Engineer: A phenylalanine sits on a helix of our target, a Bacteroidia acylphosphatase, amid other rings, nearby loops and a pair of arginines. We are facing that site with a helical minibinder of 92 residues.

The target sequence is MIQNEIKVTGRVQGVGFRFFTEHNAKLLNIKGWVKNTRDGGVLAIAQGSSENMKLFLEKLRTGPPLSRVDKLDVVRNNVLEEFSNFRIEF

The starting binder is MSIEELEKELRELQVEYIEMLKSGKASNEELKEIKKKILDVYVKIARYLDKERGKNKEAEEESDRFADKFWEFMGAGSQGDYERAERIVRGE

Structure prediction before any mutation:
């Protein structure tokens, strides 16, 4: 099990990105959370298997229709807390 | 095709998809096919709403709500939660 902090930059707010992220996280058994940031981006914390994390990141790189993902910054960090679900933070 | 006709088509497809989930008899290929049709119609509506975003704050909020509700619907459907999917469609 690994954990990534993921920052998505681009045209990513107002296009259903958070629900798209939650949808794909649940399909891939990824735990954590996602939120909009004040700078217009999306921030996620994701925990899961290495293989499912790779697939999850590919989904976020694509994004939902009408999004434009300019940058996907991924930082591996230590798992200090295991999440039990994936949820949207507001 | 007008925006009103597209919205009607989307709702009809969403209802059809919900009925397929309820029946439990639709194949995986049939479910994939209807989801693709739903997505195609959604994109047309979303593009229309996206063009309206620059006109005022209300148009921006409508576009955002439409996108959020749509992807919430897709998530519910993929989990087999047809009751939640139906509630989302009725709330429009």
């Amino acid at each position: 099990m690994i954990q990534n902090e993921i920052k998505v930059t681009g045209r990513v707010q107002g296009v259903g990105f958070r629900f798209f992220t939650e949808h794909n996280a649940k399909l891939l058994n990824i735990k954590g959370w996602v939120k909009n940031t004040r700078d217009g981006g999306v921030l996620a914390i994701a925990q899961g298997s290495s293989e499912n994390m790779k697939l999850f990141l590919e989904k976020l790189r694509t994004g939902p229709p009408l999004s434009r993902v300019d940058k996907l910054d991924v930082v591996r960090n230590n798992v200090l807390e295991e999440f039990s679900n994936f949820r949207i933070e507001f | 095709m007008s925006i009103e006709e597209l919205e009607k088509e989307l709702r009809e497809l969403q209802v059809e998809y919900i009925e397929m989930l309820k029946s439990g008899k639709a194949s995986n290929e049939e479910l994939k096919e209807i989801k693709k049709k739903i997505l195609d119609v959604y994109v047309k509506i979303a593009r229309y709403l996206d063009k309206e975003r620059g006109k005022n704050k209300e148009a921006e909020e409508e576009s955002d709500r439409f996108a959020d509700k749509f992807w919430e619907f897709m998530g519910a459907g993929s989990q087999g939660d047809y009751e939640r999917a139906e509630r989302i469609v009725r709330g429009e």

How do they meet?

Analyst: That phenylalanine is the target's Phe19, and the binder's third helix lies against it with Asp68, Trp71 and Glu72. The second helix reaches the target's Arg11, Pro65 and Leu66. All structures and binding effects here are computed, not measured, and may be mistaken. Each mutant is built on and compared with the incumbent, the best design so far.

Engineer: What does L39S+S78A do? The binder's Leu39 grazes target Pro65, and its Ser78 grazes target His23 and Leu27.

Analyst: It ranks about the same, so the starting design stays. Ser39 has no steady contact, while Ala78 brushes the same residues as before. These marginal contacts seem to contribute little.

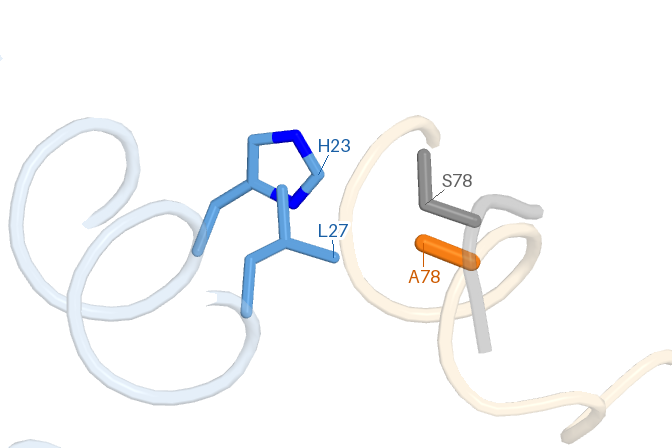
S78A beside target His23 and Leu27, with the old side chain gray, the new one orange and target residues blue. These views use one predicted model apiece and draw its polar contacts as dashes; only those that persist from model to model count as bonds in the text.

Engineer: And G54S, in the binder's second helix, where the glycine makes no steady target contact?

Analyst: Computed binding goes up, making this the incumbent. Ser54 makes no steady contact either, so the interface offers no explanation. Serine may steady the backbone by being less flexible than glycine.

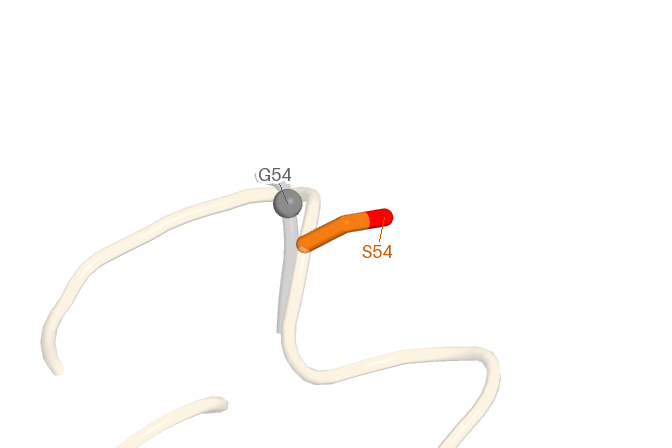
G54S, with no target residue near enough to draw.

Engineer: Take A67W+E72W. In the third helix, binder Ala67 rests on target Val15 and binder Glu72 on target Phe19.

Analyst: The mutant ranks far worse, with no reliable pose predicted. Two bulky rings probably crowd the interface, though the pairing hides which is responsible.

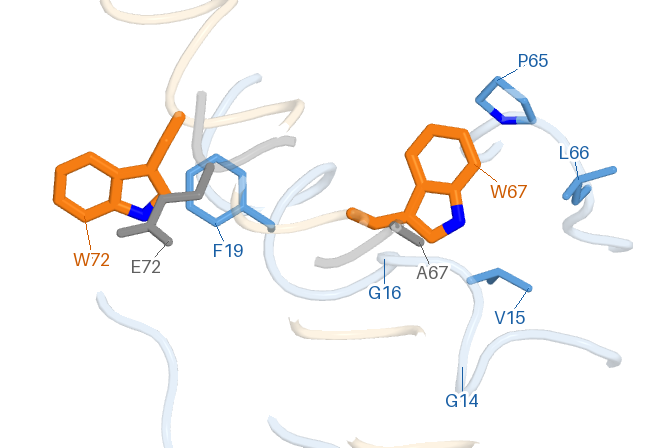
A67W+E72W near target Val15 and Phe19.

Engineer: What about A67L alone, at that same contact with target Val15?

Analyst: Computed binding drops sharply, again without a trustworthy pose. The helix probably lies so close to the target's loop that there is room for alanine's methyl group but not for leucine or tryptophan.

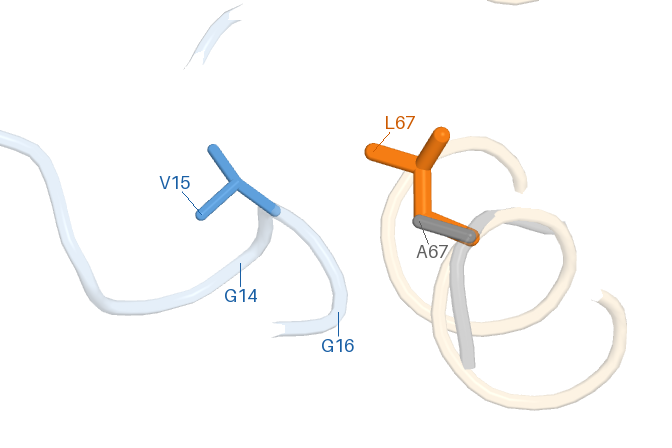
A67L beside target Gly14, Val15 and Gly16.

Engineer: How does M74Q+G77A fare? Binder Met74 only skims target His23, and binder Gly77 has no steady contact.

Analyst: It ranks better, and both mutations carry forward. Gln74 still skims the histidine and Ala77 stays off the target, but binder Ser78 gains a hydrogen bond to His23. Alanine may firm up the helix and position that serine, although neither mutation can be credited alone.

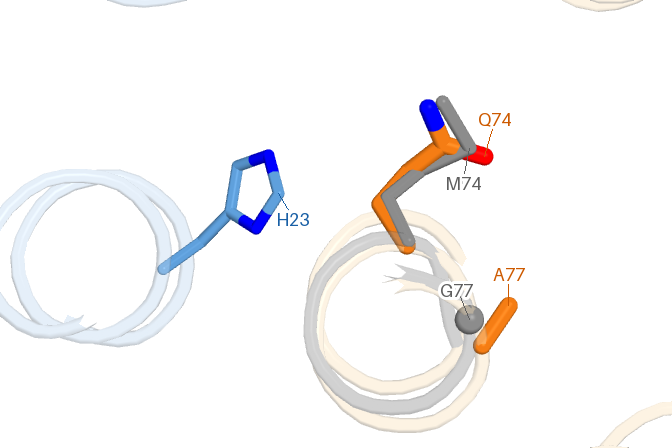
M74Q+G77A near target His23.

Engineer: Consider L39P+S63G. Binder Leu39 now packs against target Pro65, while binder Ser63 brushes target Gly14.

Analyst: Computed binding falls steeply, and the binder cannot be placed with confidence. Proline interrupts a helix's backbone hydrogen bonds and glycine loosens it, so both contact helices may be destabilized.

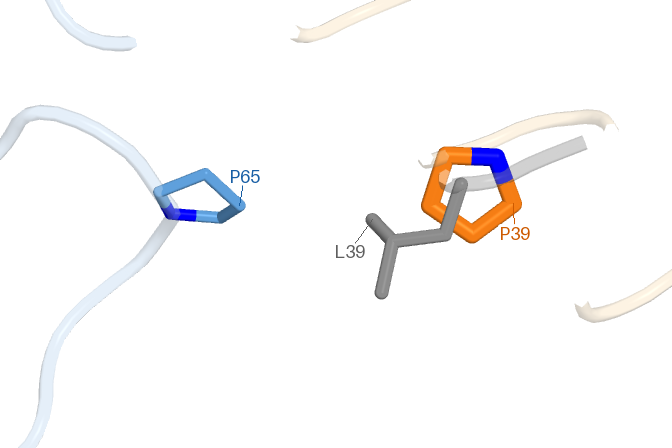
L39P beside target Pro65.

Engineer: E29K+Y82F changes the binder's second and fourth helices, at positions without steady target contacts. What happens?

Analyst: This one ranks better and becomes the incumbent. Neither Lys29 nor Phe82 engages the target, so contacts don't explain the gain. The charge reversal or the lost hydroxyl might suit the binder's own fold.

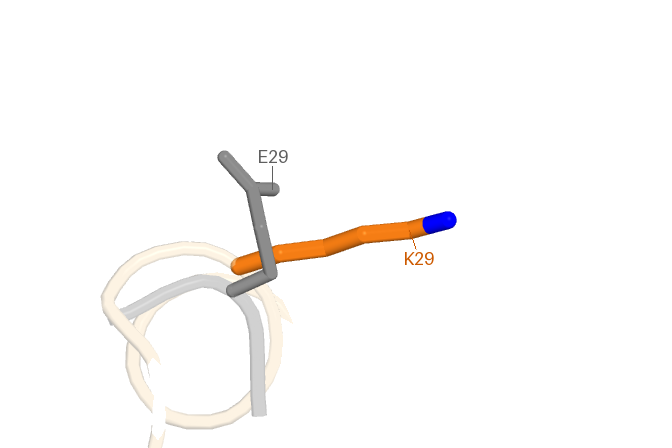
E29K, with no target residue within drawing range.

Engineer: What of A46T+D50Y? Binder Ala46 sits against target Leu66, and binder Asp50 forms a salt bridge with target Arg11.

Analyst: It ranks much worse and yields no dependable pose. Tyrosine cannot supply the negative charge, and branched threonine may fit poorly where alanine sat. Either could be the cause.

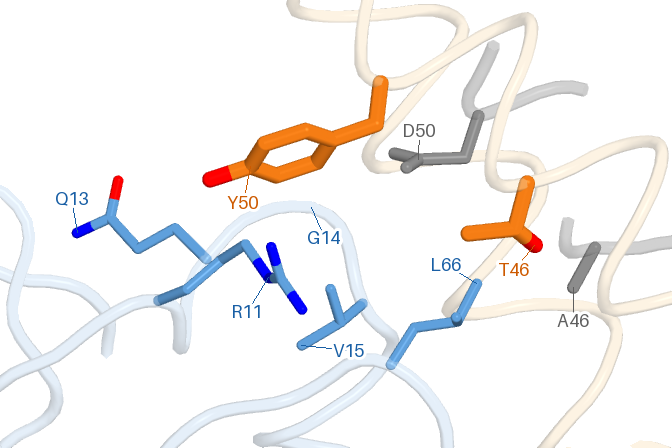
A46T+D50Y near target Arg11, Val15 and Leu66.

Engineer: And Y42L+Q74R? Binder Tyr42 lightly touches target Val15, and binder Gln74 by now leans on target His23.

Analyst: Computed binding goes down a long way, leaving the pose uncertain. Losing the ring might unsettle the binder's packing, or arginine might be unwelcome at this already positive site. The two effects cannot be separated.

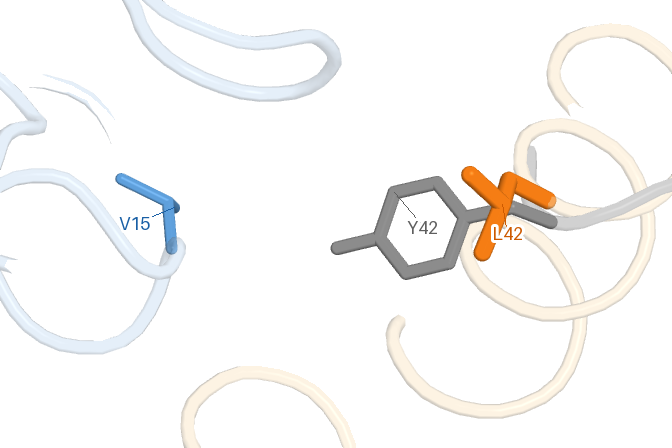
Y42L near target Val15, with the mutant laid onto the earlier design's pose.

Engineer: Then there is V15K+Q74M. The binder's own Val15, in its first helix, has no steady target contact, and its Gln74 lies against target His23.

Analyst: Computed binding rises, and the pair joins the incumbent. Lys15 stays clear of the target and Met74 packs against His23, while binder Ala46 loses its contact with target Leu66. Methionine may suit the ring's face, or lysine the binder's surface. Since methionine's return is part of a gain, glutamine may not have driven the earlier one.

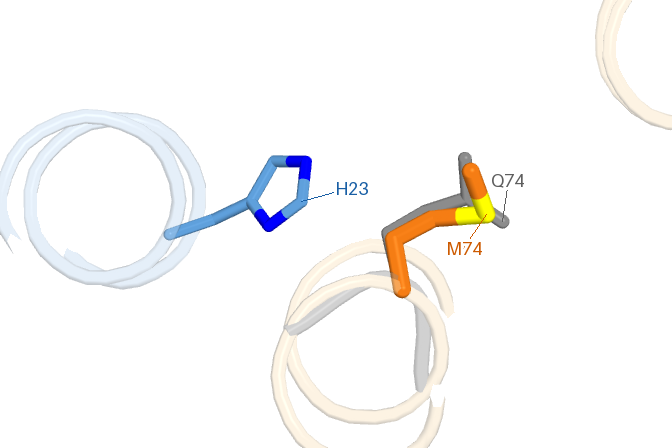
Q74M beside target His23.

Engineer: How about D50L+E72A, replacing the binder acids that pair with target Arg11 and lean on target Phe19?

Analyst: The mutant ranks far worse. Leu50 packs against target Val15 instead of bridging to Arg11, while Ala72 still touches Phe19. Binder Asp64 leaves target Gly14, binder Trp71 leaves target His23, and binder Arg53 is no longer near Arg11. The lost salt bridge plausibly lets the binder shift, though two mutations are involved.

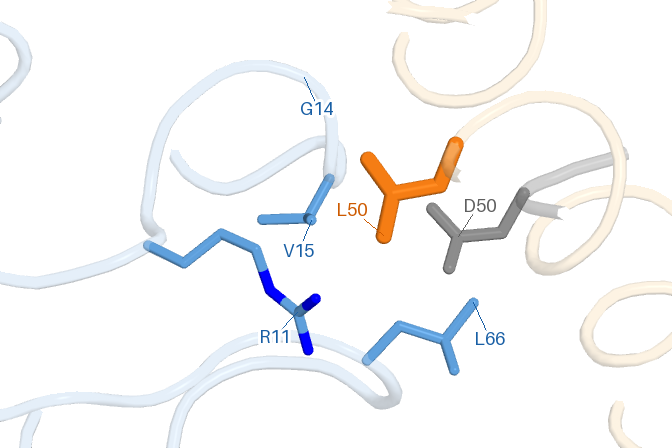
D50L among target Arg11, Gly14, Val15 and Leu66.

Engineer: What does D68K give? Binder Asp68 has a salt bridge to target Arg18 and also touches target Phe19.

Analyst: A large fall in computed binding. Lys68 keeps the Phe19 contact, and binder Asp64 takes over the bridge to Arg18 but leaves target Gly14. Binder Ala67 comes off target Val15, and binder Arg53 moves away from target Arg11. A positive charge facing Arg18 probably pushes the helix out of position.

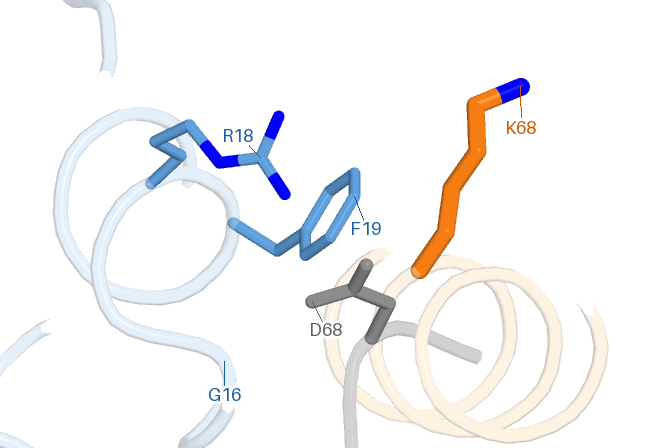
D68K near target Gly16, Arg18 and Phe19.

Engineer: And E72A by itself, shortening the binder glutamate that lies against target Phe19?

Analyst: It ranks worse. Ala72 still reaches the ring, but binder Met74 loses target His23. Glutamate's longer chain may cover the ring better. The drop is milder than with D50L+E72A, which suggests that D50L adds a cost of its own.

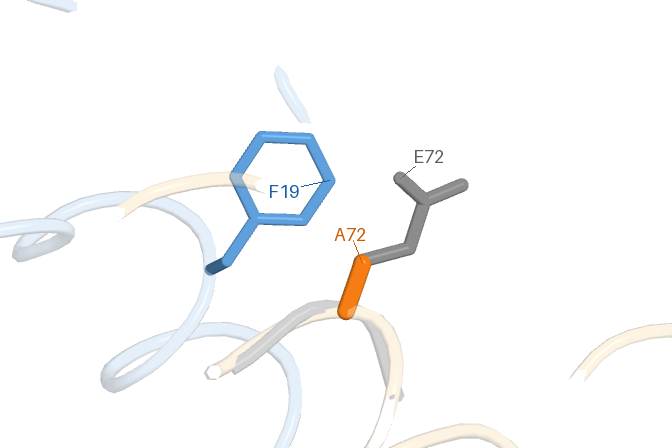
E72A beside target Phe19.

Engineer: Take L10M+D50Y. Binder Leu10, in the first helix, has no steady target contact, and binder Asp50 holds its bridge to target Arg11.

Analyst: Computed binding goes down heavily. Met10 remains away from the target, and Tyr50 packs against target Arg11 and Val15. Binder Met74 loses target His23, and binder Arg53 parts from Arg11. Every mutant replacing Asp50 has fared badly, so packing seems a poor substitute for its charge, though each includes a second mutation.

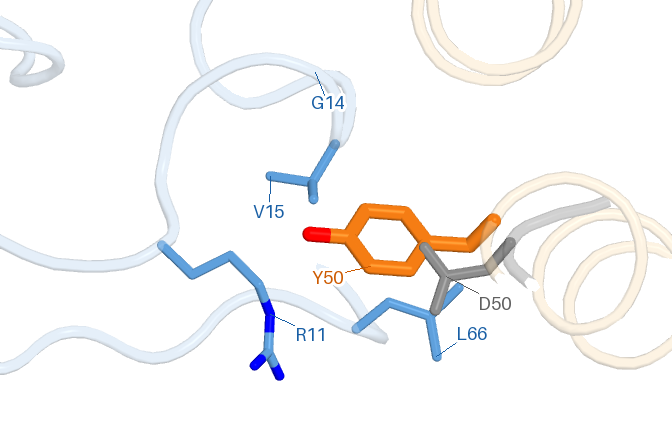
D50Y among target Arg11, Gly14, Val15 and Leu66.

Engineer: What about E72W+G75Q? Binder Glu72 contacts target Phe19, and binder Gly75 just grazes target His23.

Analyst: That ranks far worse, with no convincing pose. Both mutations add bulk facing the target's helix, where space may be short. Tryptophan at this position appears only in paired mutations, so its share is unclear.

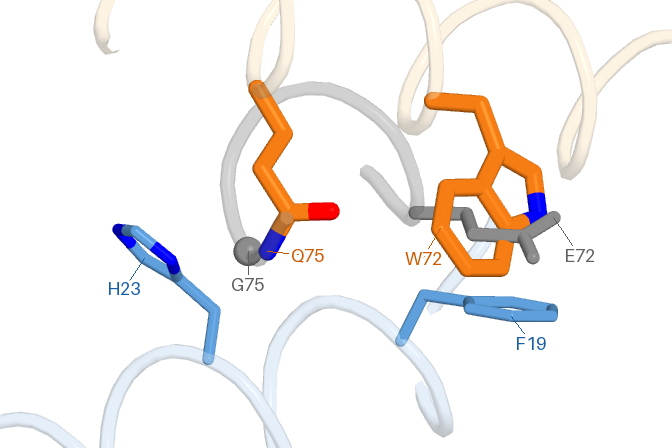
E72W+G75Q near target Phe19 and His23.

Engineer: How does D64S do? Binder Asp64 sits against target Gly14.

Analyst: Computed binding goes up, and this mutant takes over as incumbent. Ser64 keeps the Gly14 contact, and binder Asp50 now also packs against target Leu66. A small neutral side chain may settle against the loop backbone more easily than a carboxylate, which is costly to strip of water.

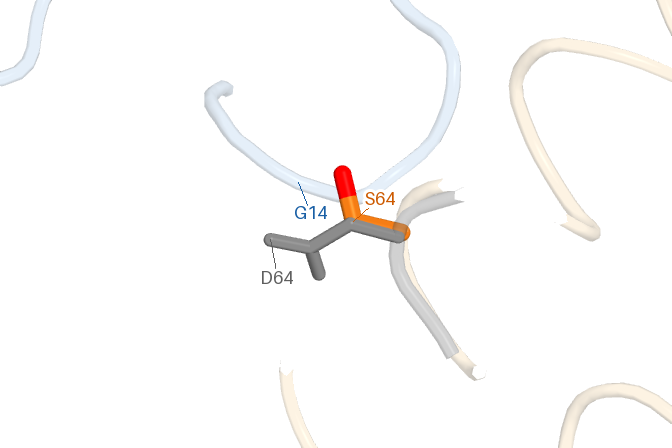
D64S beside target Gly14.

Engineer: Consider R47L+D68F. Binder Arg47 skims target Leu66, while binder Asp68 pairs with target Arg18 and touches target Phe19.

Analyst: It ranks much worse, and no reliable pose emerges. Phenylalanine removes the charge that answers Arg18, a likely cause given D68K, but R47L could contribute.

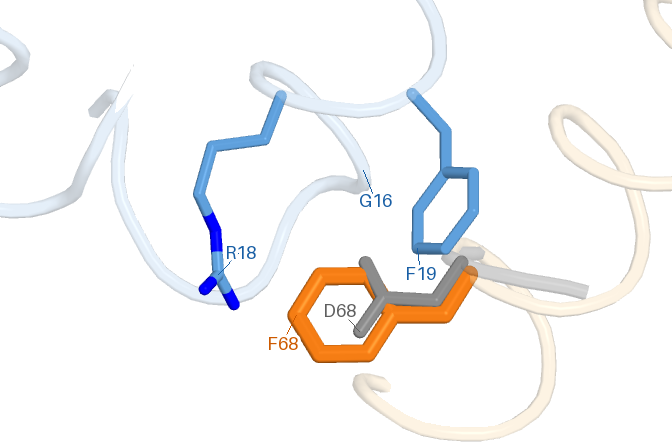
D68F near target Gly16, Arg18 and Phe19.

Engineer: And E72N, at the binder glutamate resting on target Phe19?

Analyst: Computed binding goes down. Asn72 still packs against the ring, so the contacts don't account for it. Like alanine, asparagine is shorter and uncharged, so glutamate's reach, its charge or both may matter.

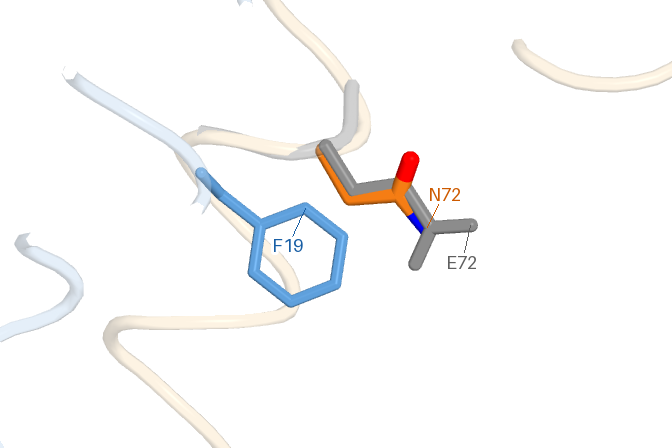
E72N beside target Phe19.

Engineer: What does V43M+D68R do? Binder Val43 packs against target Pro65, and binder Asp68 meets target Arg18 and Phe19.

Analyst: The mutant ranks far worse, without a credible pose. Arginine would face another arginine, fitting the pattern that this position needs its acid. The longer methionine might also crowd Pro65.

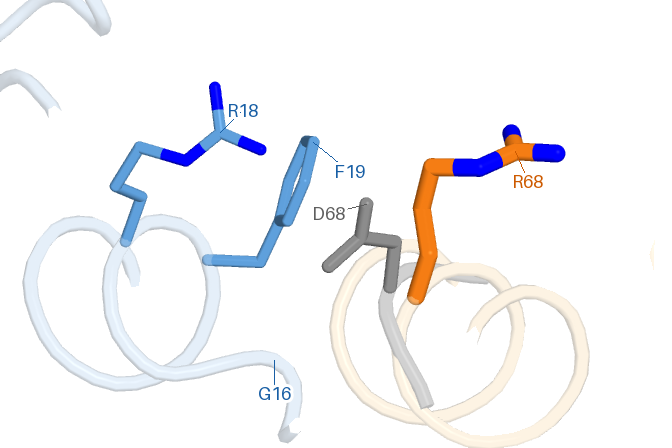
D68R near target Gly16, Arg18 and Phe19.

Engineer: Which design comes out best overall?

Analyst: The incumbent carrying V15K+E29K+G54S+D64S+G77A+Y82F. It ranks far better than the start, and its predicted interface is confident.

Its sequence is MSIEELEKELRELQKEYIEMLKSGKASNKELKEIKKKILDVYVKIARYLDKERSKNKEAEEESSRFADKFWEFMGAASQGDFERAERIVRGE

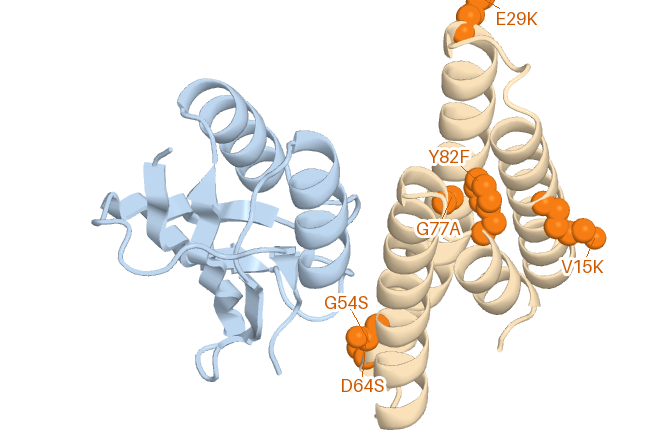
The final complex, with the target pale blue, the binder pale orange and side chains that differ from the start as orange spheres.

Engineer: So what does this target want from a binder?

Analyst: The predictions favor an aromatic centre flanked by acids. Binder Trp71, never mutated, nestles among target Gly16, Phe19, Phe20, His23, Pro64 and Pro65. Binder Asp50 and Asp68 pair with target Arg11 and Arg18, and glutamate is the best residue tried at binder position 72, against target Phe19.

Along the target's Gly14 and Val15, they favor small side chains, the binder's Ser64 and Ala67. Around the edge, binder Tyr42 and Val43 cover target Pro65, binder Met74 meets target His23, and binder Gln79 reaches target Lys26. Several gains involve positions off the interface, so the binder's own fold probably matters too.

The predictions argue against bulk at binder position 67, a positive charge at 68, trading either salt bridge for hydrophobic packing, and probably helix-breaking residues within the contact helices.